A minibinder against a tRNA-specific adenosine deaminase

The starting design is a helical minibinder of 91 residues, set against a tRNA-specific adenosine deaminase from Bacillota. Every structure and outcome described here is a computational prediction, and none comes from an assay.

Target sequence: MDDFMAEALLEARKAYSEGEVPVGAVVVKGGKIIGRGHNRREAKLDISSHAEIEALKQASAFLGTWRMDGCSLYVTLEPCLMCAGAIKQSRLSSLHIGALDPLYGAESRYGLFSSIDAYGGILAYVREHEEEAKAILGDFFASKREGKNE

Starting binder sequence: GIREEIERDVDELAELFMEFVAENVFTPEVAKKLEYIHIKLVLAKAYGDYEFIDDARDLLKEVSRKHDPNDEQVKRMIEIANRIRKKKRLL

In silico complex, binder last:
């Protein structure tokens, strides 16, 4: 059985190994991963360079289109407002979220995926592999506490 | 109870943090520290792991030095973080 949130968590571990906040994402169509992304330090200086956006860009290149009809996005941390906008415009069929973000999460703050609007609905699943998604974040910051440059 | 007080303090800290971020412009160095504070606050609020508040406080002290040592929003956030630290010892 394919476990695409586990694949997103592998992308988060790449960010971890690069010393970046460990968030990862994959885009899936027809049981196949067609886009991958993870959080990057340079991406913080580019407002559009989040894990979700990188995965969507890769998927778009693979499909030859910006429309994600029939695609699912798996992301280890709840998308922010910017990424939620891209997700809705992309026409993704479903969204799978690991850990929730009560500060900047688009669903937690604004209910953006549970609301029906002009872009139609996106079927959102939350708390998928939540404990692992939280653990990789916690482990990252615990290792930084042992170092001096947290 | 004390847990409910801590939860309210964490909520206040998170709201002030978001206001501070929205109202200011930052160097890349300070922006990175704010990213770390953001996720530490997520872990405290979502997990109830208040040790991450201590970490966030230390980073806020760095933000204070590097952004504006006289910024009242940052000073207030540090005060709330200290209050949480004191209260969590009562759990």
């Amino acid at each position: 059985m394919d476990d695409f949130m586990a694949e997103a968590l592998l992308e988060a571990r790449k960010a971890y190994s690069e010393g970046e906040v460990p968030v990862g994402a994959v885009v899936v169509k027809g049981g196949k991963i067609i886009g991958r992304g993870h959080n990057r330090r340079e991406a913080k200086l580019d407002i559009s360079s989040h894990a979700e956006i990188e995965a969507l860009k890769q998927a778009s290149a693979f499909l030859g289109t910006w429309r994600m009809d029939g695609c699912s996005l798996y992301v280890t941390l709840e998308p922010c407002l910017m990424c939620a906008g891209a997700i809705k415009q992309s026409r993704l069929s479903s969204l799978h979220i690991g850990a929730l973000d009560p500060l900047y999460g688009a669903e937690s703050r604004y209910g953006l995926f549970s609301s029906i609007d002009a872009y139609g609905g996106i079927l959102a699943y939350v708390r998928e592999h939540e404990e692992e998604a939280k653990a990789i974040l916690g482990d990252f910051f615990a290792s930084k506490r042992e170092g001096k440059n947290e | 109870g004390i847990r409910e007080e801590i939860e309210r303090d964490v909520d206040e800290l998170a709201e002030l943090f978001m206001e501070f971020v929205a109202e200011n412009v930052f160097t890349p160095e300070v922006a990175k520290k704010l990213e770390y504070i953001h996720i530490k606050l997520v872990l405290a609020k979502a997990y109830g792991d208040y040790e991450f508040i201590d970490d966030a406080r230390d980073l806020l002290k760095e933000v204070s030095r590097k952004h504006d040592p006289n910024d009242e929003q940052v000073k207030r956030m540090i005060e709330i973080a200290n209050r949480i630290r004191k209260k969590k010892r009562l759990l």

The binder's first helix lies against a target loop bearing Leu103 and Tyr104, and reaches the nearby Arg109. Its second helix runs from the target's Val21, past Asp101 and Pro102, to a target helix carrying Lys134, Leu137 and Phe141. Its third helix meets that same target helix at Gly138, Phe141 and Arg145. Each trial makes replacements in the baseline, the best design so far, and is judged against it.

Trial 1. With glutamine in place of Ala14 and tyrosine in place of Phe17, the binder falls far behind in the prediction and has no reliable placement on the target. Both original residues, in the first helix, rest against the target's Leu103, and Phe17 also meets Tyr104. Larger, more polar groups may crowd this nonpolar patch, though neither can be singled out. The starting design remains the baseline.

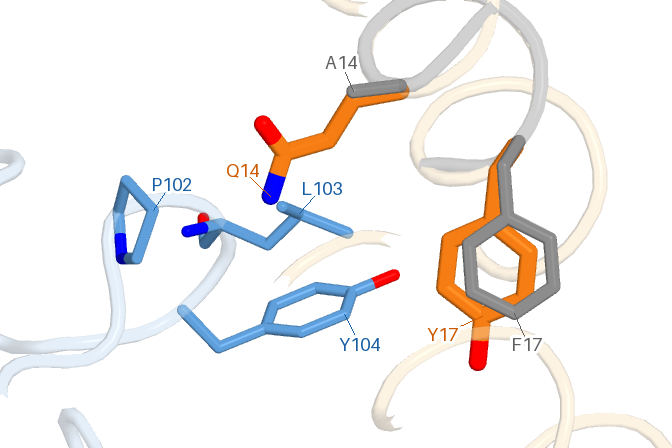
Gln14 and Tyr17, laid onto the earlier pose near target Pro102, Leu103 and Tyr104, with old side chains gray, new ones orange and target residues blue. These views use one predicted model apiece and draw its polar contacts as dashes; a bond that most other predictions lack is treated as absent in the text.

Trial 2. With arginine in place of Met18 and glutamate in place of Ala46, the binder comes out ahead in the prediction. Arg18 keeps methionine's contacts with the target's Leu103, Tyr104 and Arg109, adding hydrogen bonds to the Leu103 backbone and Tyr110. In the second helix, Ala46 touches only the target's Pro102, whereas Glu46 also reaches Leu100 and forms a salt bridge with Arg127. The gains apparently outweigh the like charges now close by, target Arg109 for Arg18 and target Glu130 for Glu46. Both replacements enter the baseline.

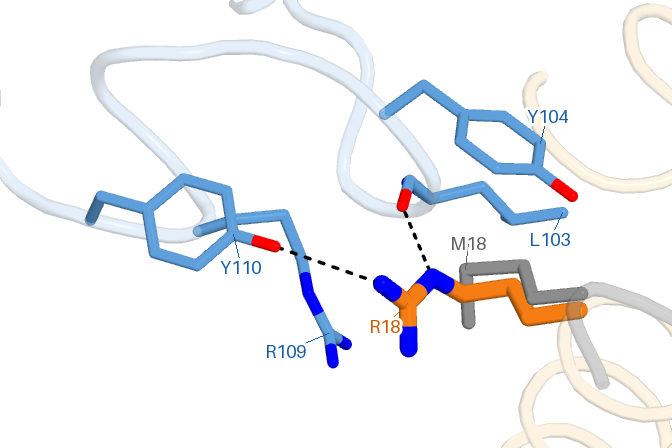
Arginine in place of Met18, with target Leu103, Tyr104, Arg109 and Tyr110.

Trial 3. Phenylalanine in place of Tyr47, with glutamate in place of Lys61, scores below the baseline. Tyr47, in the second helix, lies against the target's Ala99, Glu130 and Lys134 and hydrogen-bonds to Glu130 and the Leu100 backbone. Phe47 loses those bonds and the Ala99 contact, and the binder's Glu46 leaves target Leu100. Position 61 has no lasting contact either way, so the missing hydroxyl is the likelier cause. Neither replacement is kept.

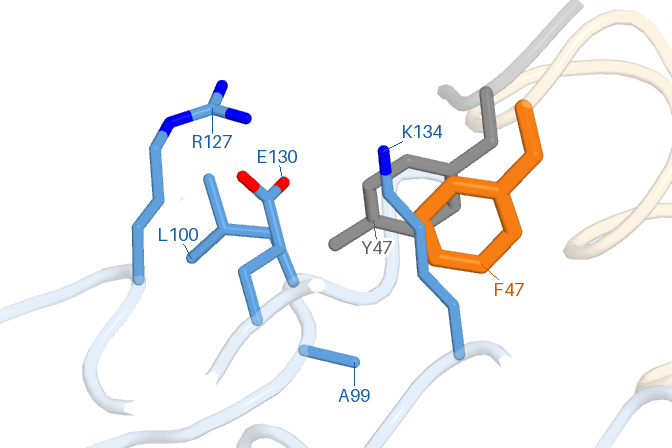
Phenylalanine in place of Tyr47, with target Ala99, Leu100, Glu130 and Lys134.

Trial 4. Aspartate in place of Leu43 and leucine in place of Asp49 give what is expected to be a far weaker binder, whose position is uncertain. In the baseline, Leu43 of the second helix touches the target's Leu137, while Asp49, in the following loop, pairs with the target's Lys134. The variant offers a charge to the nonpolar partner and a hydrocarbon to the charged one, and either mismatch could be costly. The baseline stands.

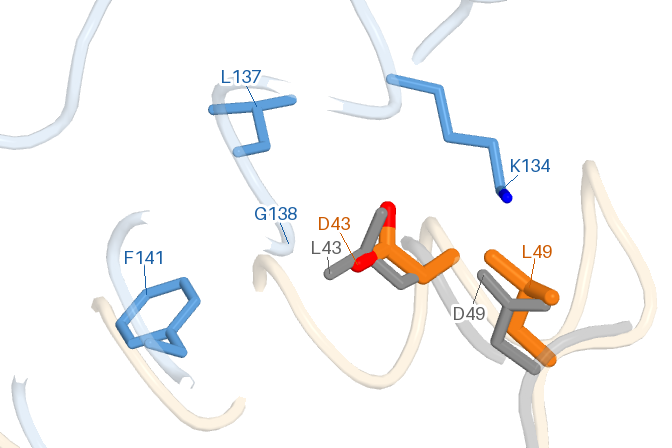
Asp43 and Leu49, laid onto the earlier pose beside target Lys134, Leu137, Gly138 and Phe141.

Trial 5. Lysine in place of His38, together with valine in place of Lys45, scores far below the baseline and yields no dependable model of the complex. His38 hydrogen-bonds to the target's Asp101 and sits among its Ile47, Leu103 and Tyr104; Lys45, further along the second helix, touches target Pro102. A flexible lysine may be a poor substitute for a flat polar ring, and valine is both short and unfavorable in helices. Both are dropped.

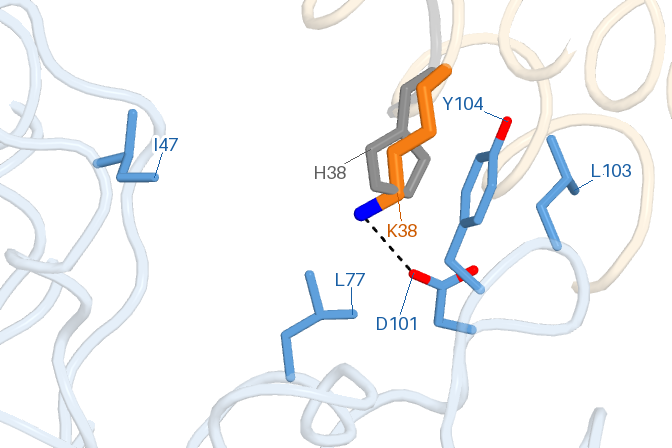
Lysine in place of His38, with target Ile47, Asp101, Leu103 and Tyr104.

Trial 6. With leucine in place of the binder's Val21 and tryptophan in place of Glu35, the design comes out behind in the prediction. Leu21, in the first helix, trades the target's Ile47 for its Leu45 and Tyr104. Trp35, in the second, still touches the target's Val21 and adds Ile47 and Ser48, but forfeits glutamate's salt bridge with Arg41. The binder's Phe17 also loses target Leu103. The added bulk seems not to repay these losses, and the baseline is unchanged.

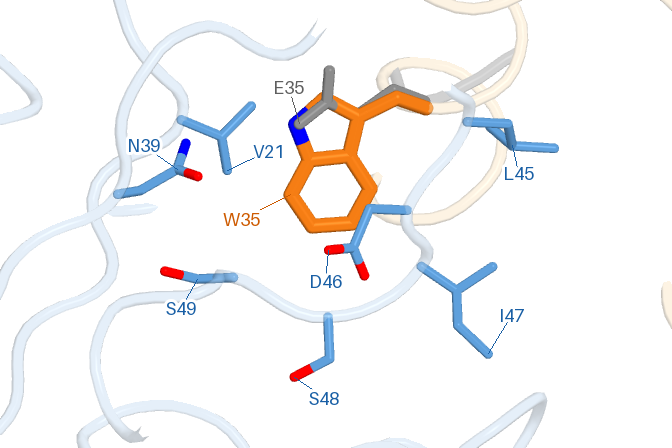
Tryptophan in place of Glu35, with target Val21, Ile47 and Ser48.

Trial 7. A variant with methionine in place of Phe26 and asparagine in place of Asp55 is expected to be a much weaker binder, and its placement is in doubt. Asp55, in the third helix, forms a salt bridge with the target's Arg145, which a neutral amide cannot reproduce. Phe26 lies in a loop without sustained target contact, though it might support the binder's own fold. Neither replacement is retained.

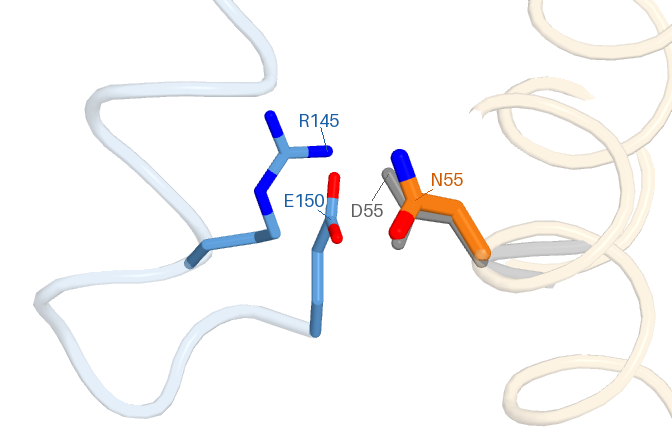
Asparagine in place of Asp55, laid onto the earlier pose near target Arg145 and Glu150.

Trial 8. A variant with serine in place of Thr27 and methionine in place of Lys40 is expected to be a much stronger binder. The contacts alone do not explain this: loop position 27 stays clear of the target, and position 40, in the second helix, touches the target's Phe141 before and after. Plausibly, methionine offers that ring a flexible nonpolar chain without the cost of partly burying a charge, but serine may also contribute. The pair becomes part of the baseline.

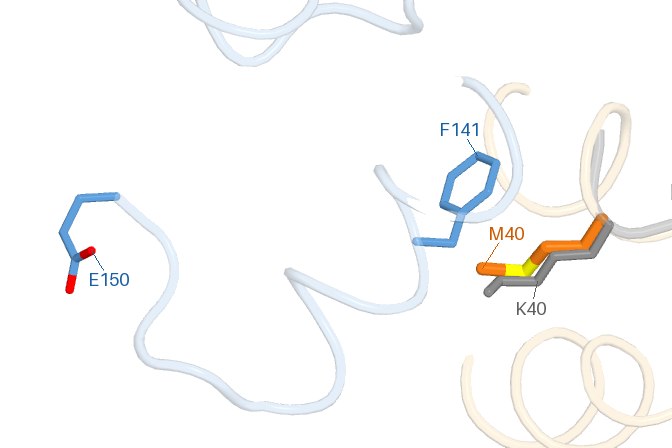
Methionine in place of Lys40, with target Phe141 and Glu150.

Trial 9. Tyrosine in place of Phe17 and arginine in place of Tyr47 put the design far behind in the prediction. Tyr17 keeps the target's Leu103 and adds Tyr104. Arg47 retains only the target's Lys134, giving up Ala99, Glu130 and the hydrogen bonds of tyrosine. The visible damage is thus at position 47, where a polar tip without the ring appears insufficient, although Tyr17 may share the cost. The baseline holds.

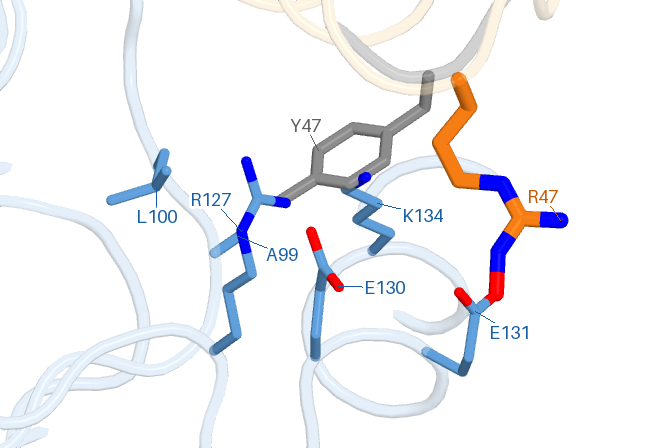
Arginine in place of Tyr47, with target Ala99, Leu100, Glu130 and Lys134.

Trial 10. With valine in place of Glu15 and arginine in place of Phe17, the design scores far below the baseline. Val15 gives up the salt bridge to the target's Arg109, and Arg17 leaves the target's Leu103 to hydrogen-bond with Tyr104. The binder's Arg18 also loses its hold on Leu103 and Arg109. New target contacts at binder Ala14, Leu43 and Lys45 apparently fail to compensate for this unsettling of the first helix. The variant is set aside.

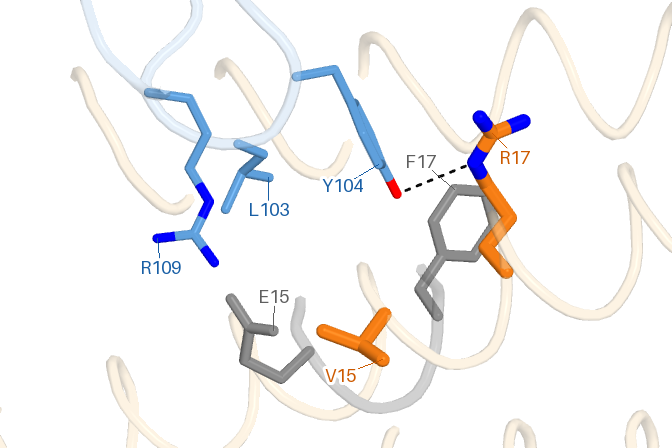
Arg17 and Val15, with target Leu103, Tyr104 and Arg109.

Trial 11. A much weaker binder is expected from valine in place of Glu46 and phenylalanine in place of Tyr47. Val46 touches the target's Pro102 but reaches neither Leu100 nor Arg127. Phe47 keeps tyrosine's surface contacts without its hydrogen bonds, and the binder's Phe17 slips off target Leu103. The end of the second helix is stripped of these polar anchors, which probably explains the drop. Neither replacement goes forward.

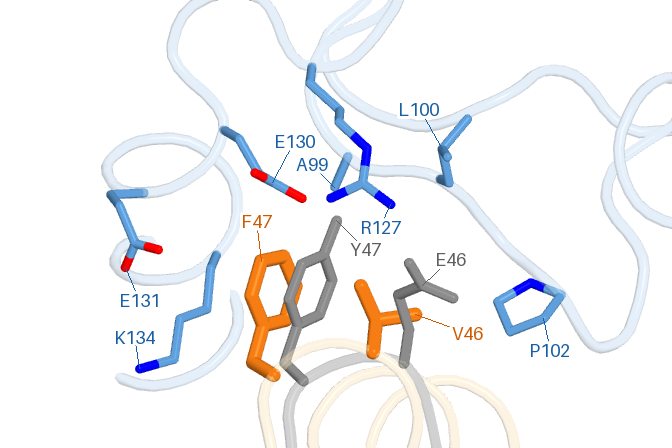
Val46 and Phe47, with target Leu100, Pro102, Arg127, Glu130 and Lys134.

Trial 12. Methionine in place of Arg18, with phenylalanine in place of Tyr36, comes out about level in the prediction. Met18 still meets the target's Leu103, Tyr104 and Arg109, shedding both arginine's hydrogen bonds and its charge repulsion. Phe36, in the second helix, keeps the target's Val21, Phe140, Phe141 and Lys144, and the binder's Ile39 gains target Val21. Unless opposing effects cancel, the Tyr36 hydroxyl is dispensable and the gain in trial 2 owes more to Glu46. The baseline keeps Arg18 and Tyr36.

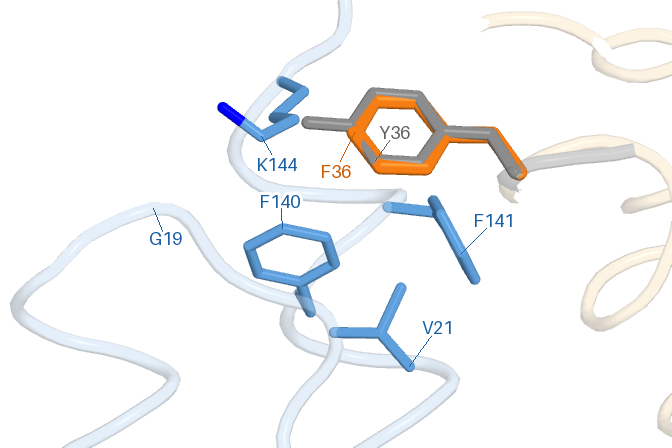
Phenylalanine in place of Tyr36, with target Val21, Phe140, Phe141 and Lys144.

Trial 13. Tyrosine in place of Glu46, combined with phenylalanine in place of Tyr47, scores below the baseline. Tyr46 keeps the target's Leu100 and Pro102 and exchanges the salt bridge for hydrogen bonds to Arg127 and Glu130. Phe47 again lacks its hydrogen bonds, and the binder's Phe17 loses target Leu103. The variant differs from that of trial 11 only at position 46 and loses less, suggesting that reach and a polar tip help there. It is not adopted.

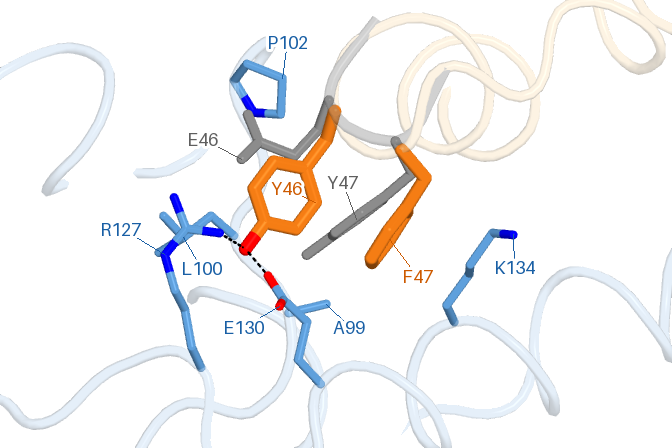
Tyr46 and Phe47, with target Leu100, Pro102, Arg127 and Glu130.

Trial 14. With tyrosine in place of Met40 and leucine in place of Glu46, the prediction puts the design far behind. Leu46 touches only the target's Leu100, abandoning Pro102 and Arg127. Tyr40 still meets the target's Phe141, but the binder's Tyr36 loses Phe140 and Lys144, perhaps displaced by the new ring a turn away. The binder's Phe17 also shifts from target Leu103 to Tyr104. Either replacement could be responsible, and both are discarded.

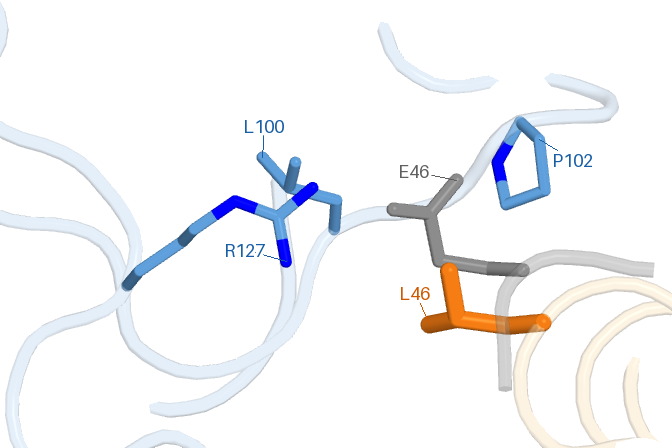
Leucine in place of Glu46, with target Leu100, Pro102 and Arg127.

Trial 15. Alanine in place of Glu46 and asparagine in place of Asp55 score far below the baseline. Ala46 reaches only the target's Pro102, and Asn55 stays against the target's Arg145 without a salt bridge. The binder's His38 gains target Ile47, while its Phe17 loses Leu103. The likely cost is that target Arg127 and Arg145 are each deprived of an acidic partner. The baseline remains as it is.

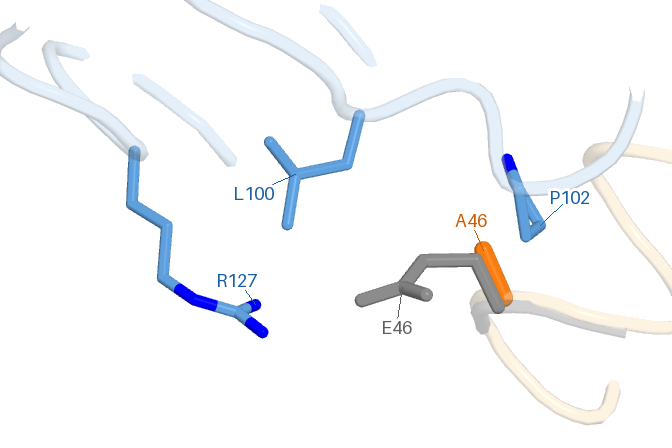
Alanine in place of Glu46, with target Leu100, Pro102 and Arg127.

Trial 16. A design with lysine in place of Glu35 and glycine in place of Asp55 is expected to be a weaker binder. Neither new residue holds on to the target, so the former salt bridges to its Arg41 and Arg145 disappear, along with the contact between position 35 and target Val21. Lysine finds no partner in the target's nearby Glu42, and glycine may also loosen the third helix. Neither is carried forward.

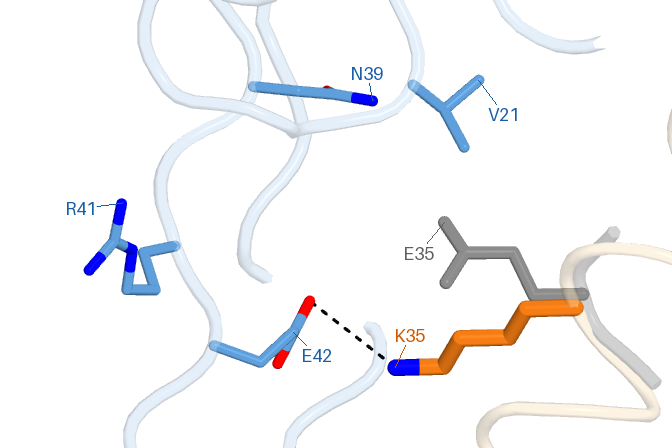
Lysine in place of Glu35, with target Val21, Arg41 and Glu42.

Trial 17. Leucine in place of Tyr36 and lysine in place of Phe52 leave the design far behind in the prediction. Leu36 keeps the target's Phe140 and Phe141 but misses Val21 and Lys144. Lys52, in the third helix, keeps target Phe141 but loses Gly138, and the binder's Asp49 parts from target Lys134. The binder's His38 and Ile39 each gain a contact, yet broad rings seem to cover this surface better than leucine and lysine do. The baseline stands.

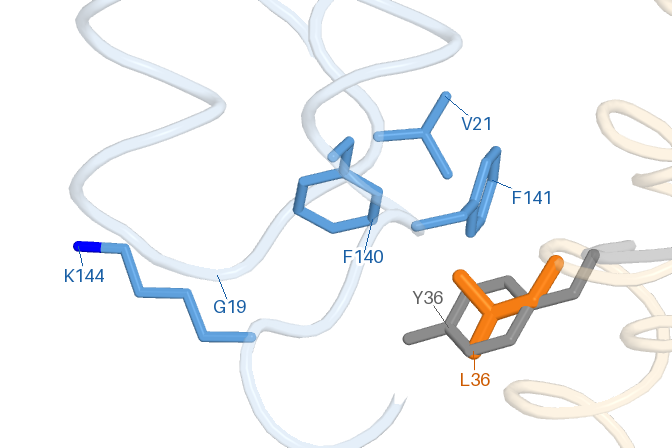
Leucine in place of Tyr36, with target Val21, Phe140, Phe141 and Lys144.

Trial 18. With tryptophan in place of Phe17 and arginine in place of Glu46, the design scores below the baseline. Trp17 keeps the target's Leu103 and adds Tyr104. Arg46 preserves the contacts with target Leu100 and Pro102 but swaps electrostatic partners, pairing with Glu130 while facing the like charge of Arg127. The contacts give no clear reason for the decline; the reversed charge or the larger ring may fit less well. Neither replacement is kept.

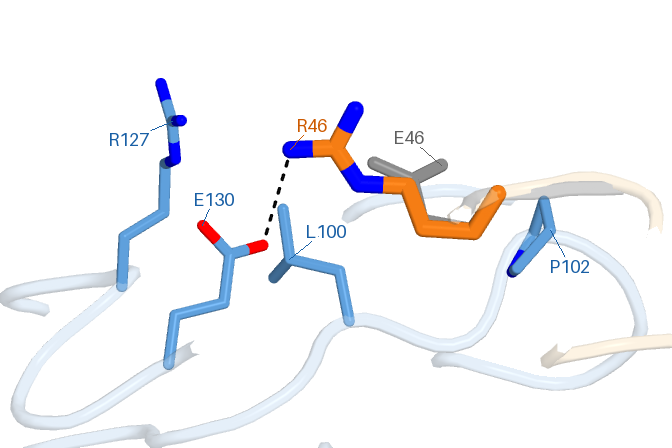
Arginine in place of Glu46, with target Leu100, Pro102, Arg127 and Glu130.

The best design overall is that of trial 8, which differs from the start by Arg18, Ser27, Met40 and Glu46. It is expected to be a far stronger binder than the starting design, and its interface is modelled with confidence.

Final binder sequence: GIREEIERDVDELAELFREFVAENVFSPEVAKKLEYIHIMLVLAKEYGDYEFIDDARDLLKEVSRKHDPNDEQVKRMIEIANRIRKKKRLL

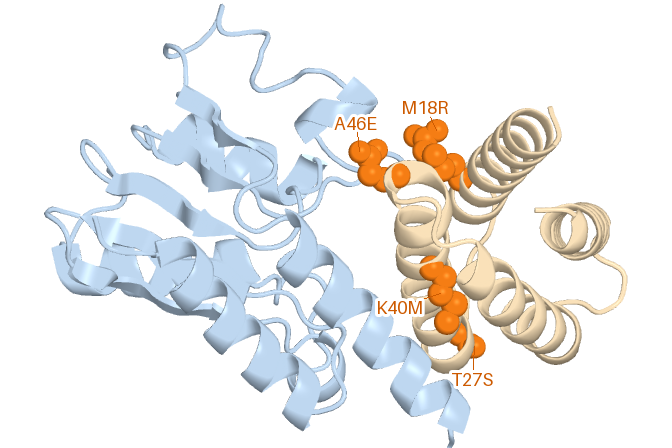
The final complex, with the target pale blue, the binder pale orange and the side chains that differ from the start as orange spheres.

Because replacements come in pairs, preferences at single positions are inferences. Around the target's Phe141, the predictions favor nonpolar cover from the binder: tyrosine or phenylalanine at 36, methionine at 40 and phenylalanine at 52, with Leu43 against target Leu137. At the target's Asp101 to Tyr104 loop, they favor keeping the binder's small Ala14, aromatic Phe17 and hydrogen-bonding His38, while position 18 appears to accept either arginine or methionine.

At the end of the binder's second helix, they favor glutamate at 46, long enough to cross target Leu100 and Pro102 and pair with Arg127, and tyrosine at 47, supplying both a ring and a hydroxyl. They also favor acidic residues at binder positions 15, 35, 49 and 55, facing the target's Arg109, Arg41, Lys134 and Arg145 respectively. The changes to avoid, as predicted, are neutralizing or reversing those acids, putting short or purely nonpolar side chains at 46, removing the ring or hydroxyl of Tyr47, and placing charges at the nonpolar positions 17, 43 and 52.